Interface mutations in a nanobody designed against TtrR

The target is the response regulatory domain of the tetrathionate response regulatory protein TtrR from Salmonella typhimurium.

Target sequence: TIHLLDDDTAVTNACAFLLESLGYDVKCWTQGADFLAQASLYQAGVVLLDMRMPVLDGQGVHDALRQCGSTLAVVFLTGHGDVPMAVEQMKRGAVDFLQKPVSVKPLQAALERAL

Starting nanobody, numbered sequentially: QVQLQESGGGLVQPGSSLRLSCAASGFTFSDYYMHWVRQAPGKGPEWVSIIDDNGRPINYATSVKGRFSISRDNPSKTLYLQMNSLRPEDSAVYYCARDDSYYDSGGYYRKLNAYRGQGTQVTVSS

Predicted complex (target, then binder):
């Protein structure tokens, strides 16, 4: 299962459709707190995590996953190509980052590294 | 059994309009949100738009917003996509898809590929 955390429905529809077309089951979340409380954090899997979200942003979710020892691999979704911010998250344990809008080849490469 | 059949595609010049149709059968059409998606050769599949079960458009991909309009007619079990100001990059096979997404334990499973039709080809070329 691929977890997709983003509060933008156009982004989640586009990304989820692409992931499903590649054969993945996709579960979407619009709030980081709901994800942290309800998702299976100790099974193998991937989180596609938007950098900007209201209330608890992507860095906050990533920090929480690290603190609780989650086994989920984290791949960040970035807007406008903010590479320095994405590189900092790589230093903090993220597996990869992808620029929006997400395309098939970069997504497949990131998922291969994460799984 | 669920069946979806797209029609209305064709070869047109840039700036033209086309209206695509999707005929639905084998399910209660008015109970489901519906999508348009497309796929061009050598590119991954691309989501285009979603409409709710009452006929209210919900959202569009950024690449088509302002040019495309999704609609439906529940009595005739038909979904539509009005495509205006067509560009060469809109060339693709267009598919309608039933939204089988469901809510589970605080999250939302997305299921858009379970049922879609054979597609209709749109080609925009000078």
């Amino acid at each position: 299962t691929i977890h997709l955390l983003d509060d933008d429905t156009a982004v989640t529809n586009a990304c989820a459709f692409l992931l499903e077309s590649l054969g993945y089951d996709v579960k979407c979340w619009t709030q980081g707190a709901d994800f942290l409380a309800q998702a299976s954090l100790y099974q193998a899997g991937v989180v596609l995590l938007d950098m900007r979200m209201p209330v608890l942003d992507g860095q906050g979710v990533h920090d929480a996953l690290r603190q609780c020892g989650s086994t989920l691999a984290v791949v960040f979704l970035t807007g406008h190509g903010d590479v320095p911010m994405a590189v900092e998250q790589m230093k903090r344990g993220a597996v990869d980052f992808l620029q929006k809008p997400v395309s098939v080849k970069p997504l497949q490469a990131a998922l291969e590294r994460a799984l | 059994q669920v069946q979806l059949q797209e029609s209305g595609g064709g070869l047109v010049q840039p700036g033209s309009s086309l209206r695509l149709s999707c005929a639905a059968s084998g399910f209660t059409f008015s109970d489901y949100y519906m999508h348009w998606v497309r796929q061009a050769p050598g590119k991954g599949p691309e989501w285009v738009s979603i409409i709710d079960d009452n006929g209210r458009p919900i959202n569009y991909a950024t690449s088509v917003k302002g040019r495309f309009s999704i609609s439906r007619d529940n009595p005739s079990k038909t979904l539509y996509l009005q495509m205006n100001s067509l560009r060469p990059e809109d060339s693709a096979v267009y598919y309608c898809a039933r939204d089988d997404s469901y809510y589970d334990s605080g999250g939302y499973y997305r299921k858009l590929n379970a049922y879609r039709g054979q597609g209709t080809q749109v080609t925009v070329s000078s």

All structures and binding effects described here come from computation, and none has been measured.

The first round tests Arg110→Phe in the binder's CDR3. The arginine hydrogen-bonds to target Thr12 and Asn13, rests against Ala16 and Cys28, and pairs its backbone with that of Val26. With this mutation, predicted affinity for the target increases greatly, and the variant becomes the reference, the design on which further mutations are made. Phe110 keeps the backbone pairing and lies against target Asn13, Ala16, Phe17 and Glu20, while binder Asn113 loses its contacts with the last two. An aromatic ring seems to cover this helical face well enough to outweigh the lost hydrogen bonds.

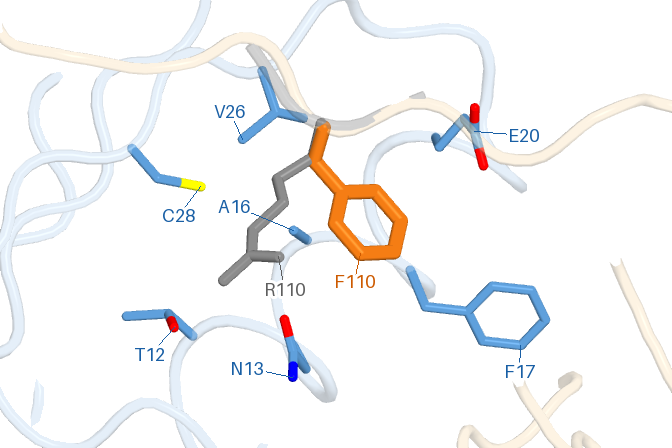
Arg110→Phe, with the old side chain in gray, the new one in orange, and target residues including Asn13, Ala16 and Phe17 in blue. Here and below, any dashes link polar atoms that lie close in one sampled model; a bond that most other predictions lack is treated as absent in the text.

Round 2, Phe110→Tyr, adds a hydroxyl to the ring that meets target Asn13, Ala16, Phe17 and Glu20. Grafting it onto the reference loosens the modelled grip, so Phe110 stays. Tyrosine preserves the backbone pairing and the other contacts but no longer touches target Glu20. The polar tip may shift the ring from its preferred seat.

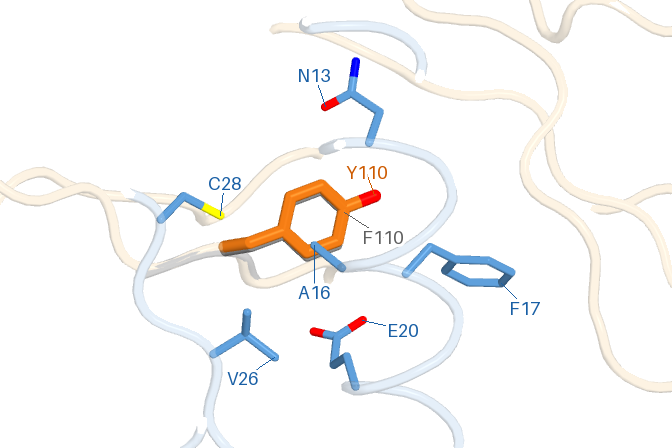
Phe110→Tyr beside target Asn13, Ala16, Phe17 and Glu20.

Round 3 makes Tyr108→Trp, at a residue that leans on target Cys28 and shares a backbone hydrogen bond with it. The predicted outcome, relative to the reference, is a large loss, and the mutation is dropped. The variant cannot be placed reliably on the target, so its contacts are unknown. The bulkier indole may interfere with pairing along the target strand.

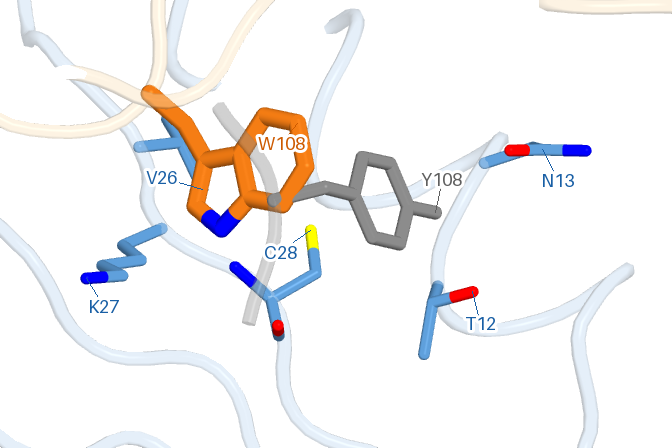
Tyr108→Trp laid onto the reference pose, near target Val26, Lys27 and Cys28.

In round 4, Tyr109→Asp replaces a ring that lies along target Lys27. If it is applied, binding is expected to fall sharply, and Tyr109 is retained. No dependable bound arrangement emerges. Although aspartate could in principle pair with lysine, it probably lacks the reach and flat surface that tyrosine offers the lysine's hydrocarbon stem.

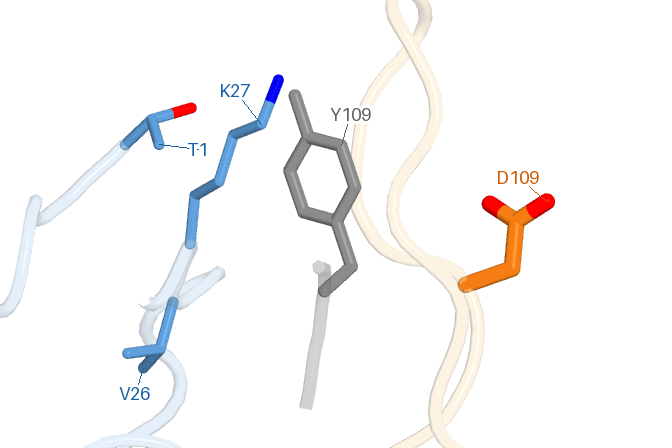
Tyr109→Asp laid onto the reference pose, near target Thr1, Val26 and Lys27.

Round 5 tries Tyr109→Trp at the same contact with target Lys27. In this case computed affinity decreases steeply, and the reference stands. The binding mode is again uncertain. Aromatic character alone appears insufficient, and the two substitutions together suggest a need for tyrosine's particular size and shape.

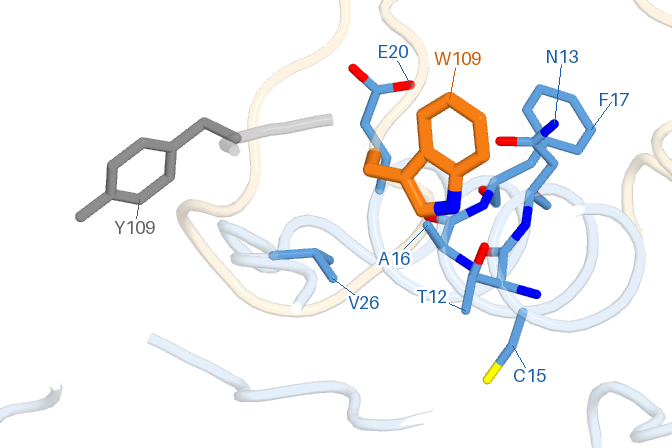
Tyr109→Trp laid onto the reference pose, with target Asn13, Ala16, Phe17 and Val26.

Round 6, Phe110→Ser, puts a small polar group in place of the ring covering target Asn13, Ala16, Phe17 and Glu20. Introducing it greatly weakens the predicted hold on the target, and it is discarded. The model yields no trustworthy complex, but serine would presumably leave this nonpolar patch of helix uncovered.

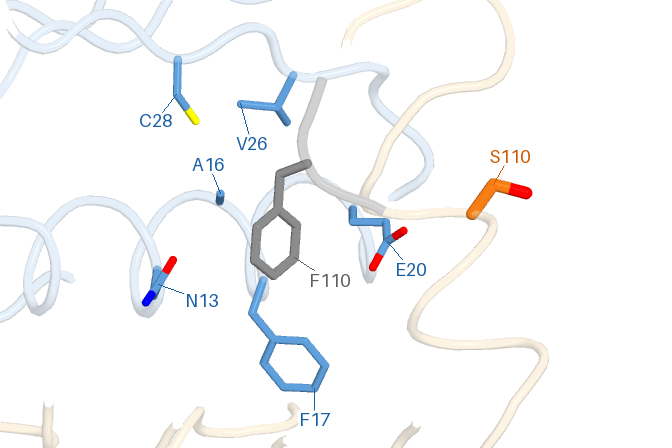
Phe110→Ser laid onto the reference pose, near target Asn13, Ala16, Phe17 and Glu20.

Round 7 applies Lys111→Tyr to a residue that forms a salt bridge with target Asp25. Against the reference, the computed result is a large loss, so the lysine remains. Where the variant would sit is unresolved. A neutral ring cannot reproduce the charge pair, which is a likely cause.

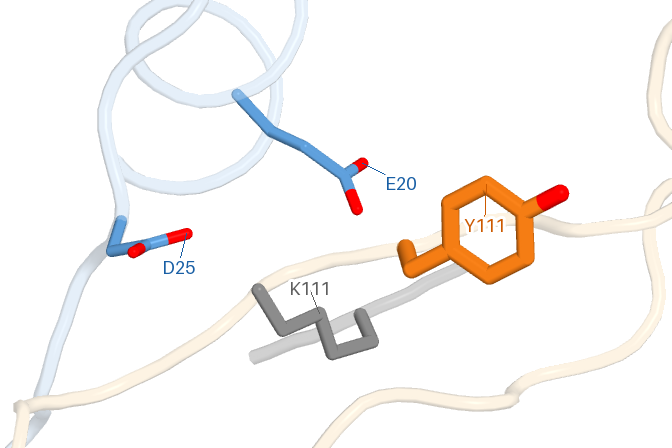
Lys111→Tyr laid onto the reference pose, near target Glu20 and Asp25.

Round 8 tests Asp104→Glu. In the reference, the aspartate engages target Lys27 through both a backbone hydrogen bond and a salt bridge. If the mutation is made, binding is predicted to go up, and Glu104 joins Phe110 in the new reference. The backbone bond persists, but this model lacks the salt bridge, as well as the hydrogen bond from binder Asn59 to target Thr9. The contacts do not explain the gain.

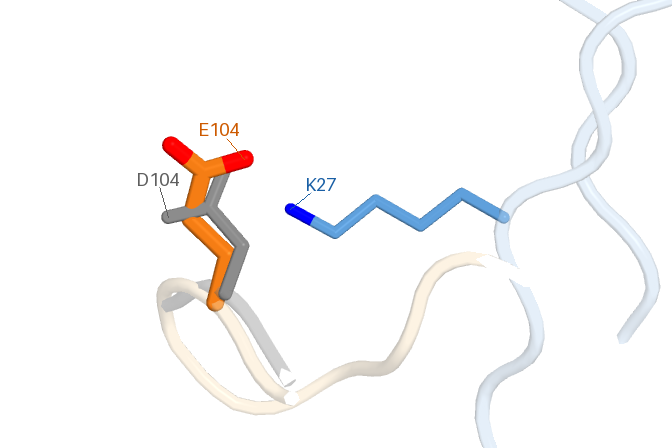
Asp104→Glu beside target Lys27.

Round 9 repeats Phe110→Tyr with Glu104 present, the phenylalanine still meeting target Asn13, Ala16, Phe17 and Glu20. With this change, affinity is expected to decrease, and Phe110 is kept. Tyrosine now forms a hydrogen bond to target Asn13 but again loses touch with Glu20. The added bond apparently does not make up for the altered fit of the ring.

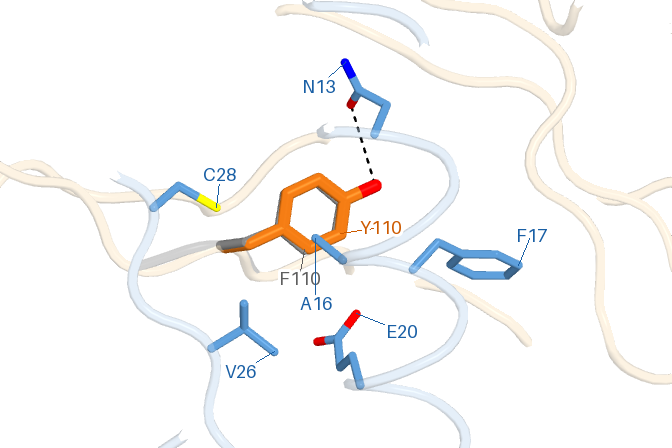
Phe110→Tyr with target Asn13, Ala16, Phe17, Glu20 and Val26.

Round 10 moves to CDR2 with Ile50→Asn, where the isoleucine only grazes target Asn13. Grafting it onto the reference improves the modelled grip, and Asn50 is carried forward. The asparagine makes equally marginal contact, but binder Asn59 regains its hydrogen bond to target Thr9. The benefit may therefore be indirect, arising from how neighboring binder residues settle.

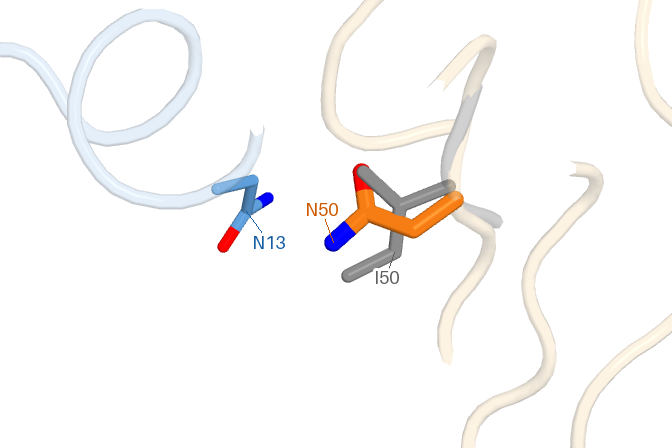
Ile50→Asn beside target Asn13.

Round 11, Ser105→Gly, removes a side chain at the fringe of target Lys27, Trp29 and Gln38. The predicted outcome is about even with the reference, which keeps its serine. Glycine skims the same residues, suggesting that the serine hydroxyl contributes little.

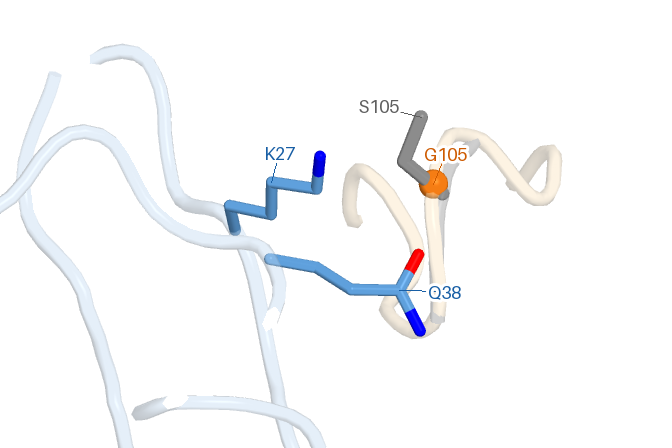
Ser105→Gly near target Lys27 and Gln38.

In round 12, Phe110→Met substitutes a flexible chain for the ring against target Asn13, Ala16, Phe17 and Glu20. Once it is applied, computed binding goes down, and the reference is unchanged. Methionine touches only target Asn13 and Ala16 and loses the backbone pairing with Val26, although binder Tyr109 now contacts that valine. A nonpolar chain seems to be only a partial substitute for a broad, rigid ring.

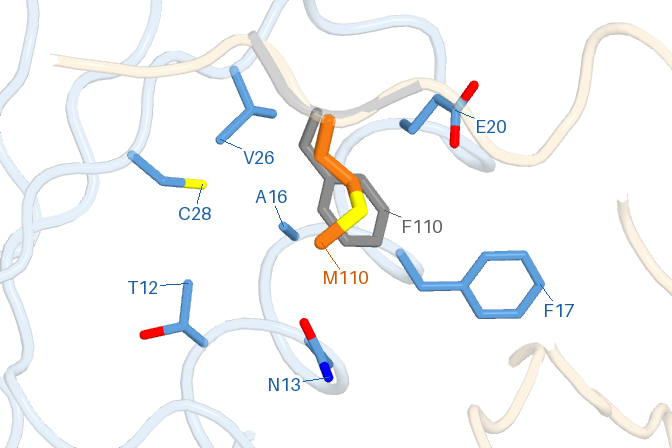
Phe110→Met beside target Asn13, Ala16, Phe17, Glu20 and Val26.

Round 13 introduces Gly106→Tyr, where the glycine lightly brushes target Trp29, Asp34 and Gln38. With tyrosine here, predicted affinity decreases, and glycine is retained. The ring does make closer contact with target Asp34 and Gln38, but it may do so at the cost of a loop conformation that glycine adopts more easily.

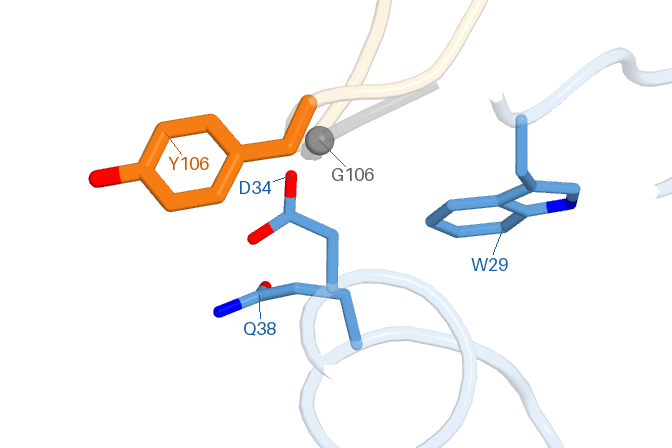
Gly106→Tyr near target Trp29, Asp34 and Gln38.

Round 14 tests Gly106→Glu at the same loose approach to target Trp29, Asp34 and Gln38. Adding it to the reference loosens the computed grip, and it is not kept. Glutamate rests against target Asp34 and Gln38, and binder Ser105 also reaches that glutamine. The new carboxylate lies close to the target aspartate, so repulsion probably contributes alongside any cost of losing glycine.

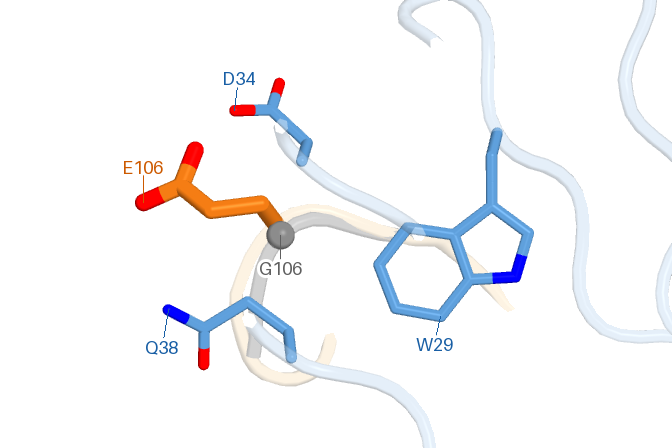
Gly106→Glu near target Trp29, Asp34 and Gln38.

Round 15 makes Leu112→Arg. The leucine sits against target Phe17 and forms a backbone hydrogen bond to Glu20. Compared with the reference, the modelled outcome is a large loss, so Leu112 stays. Arginine keeps both contacts, while binder Gly106 gains a backbone hydrogen bond to target Gln38. Binder Glu104 loses a salt bridge to target Lys27 that is present in the current reference. That loss, together with a charge placed beside a hydrophobic ring, may account for the result.

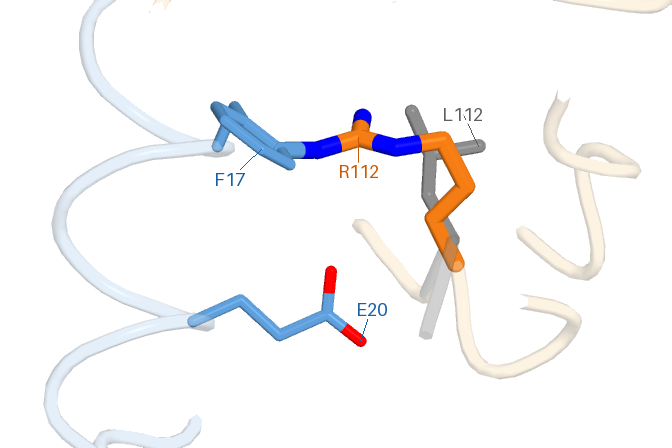
Leu112→Arg beside target Phe17 and Glu20.

Round 16, Tyr108→Gln, returns to the residue that lies against target Cys28 and pairs with its backbone. If it is applied, binding is expected to go down, and tyrosine is kept. Glutamine preserves the backbone bond but not the packing. Again binder Gly106 gains a bond to target Gln38, and binder Glu104 loses its salt bridge. Taken with the tryptophan result, this suggests that a single ring fits the site best among the side chains tried.

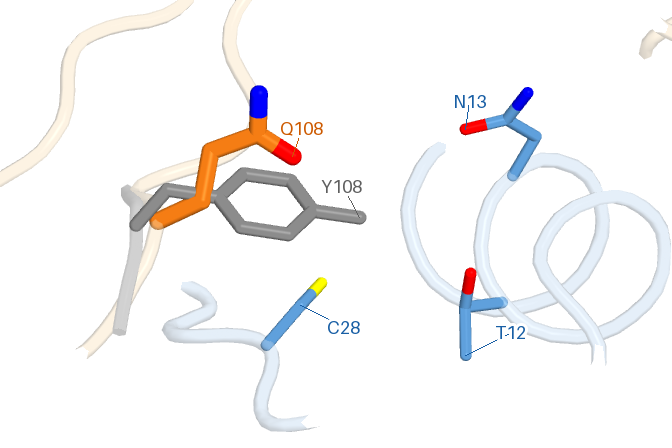
Tyr108→Gln beside target Thr12, Asn13 and Cys28.

Round 17 places Gly106→Ile at the glycine bordering target Trp29, Asp34 and Gln38. With this mutation, predicted affinity drops sharply, and the reference stands. Isoleucine contacts target Asp34 and Gln38, as tyrosine and glutamate do. Its β-branched side chain restricts the backbone more than theirs, consistent with a loop that depends on glycine's freedom.

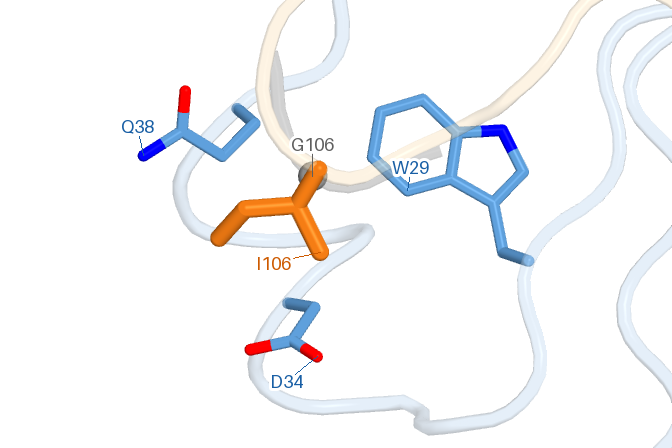
Gly106→Ile near target Trp29, Asp34 and Gln38.

The best design overall carries Ile50→Asn/Asp104→Glu/Arg110→Phe. It is predicted to bind far better than the starting nanobody, and its interface is modelled with confidence.

Final sequence: QVQLQESGGGLVQPGSSLRLSCAASGFTFSDYYMHWVRQAPGKGPEWVSNIDDNGRPINYATSVKGRFSISRDNPSKTLYLQMNSLRPEDSAVYYCARDDSYYESGGYYFKLNAYRGQGTQVTVSS

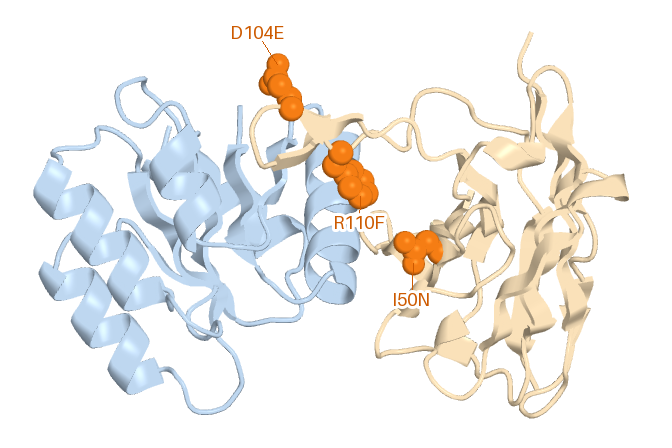
The final complex, with the target in pale blue, the binder in pale orange, and the side chains that differ from the start as orange spheres.

The predictions favor a binder that covers the target helix around Phe17 with nonpolar side chains while pairing its CDR3 backbone with target Val26 and Cys28. Binder position 110 does both, and phenylalanine suits it better than tyrosine or methionine and far better than arginine or serine. Binder Leu112 extends the nonpolar cover. Framework residues Val37, Pro45 and Trp47 also meet target Phe17, and binder Asn113 hydrogen-bonds to target Glu20 and Ser21, although no mutation tests these positions.

Along the target strand, the predictions favor tyrosines at binder positions 108 and 109, a lysine at 111 opposite target Asp25, and glutamate over aspartate at 104 beside target Lys27. In CDR2 they prefer asparagine to isoleucine at 50, possibly because it supports the bond from binder Asn59 to target Thr9. Binder position 105 accepts serine or glycine, whereas 106 is best left as glycine even though larger residues add contacts. The computed results argue against tryptophan or a polar, nonaromatic side chain at 108 or 109, against removing the charge at 111, and against adding a positive charge at 112.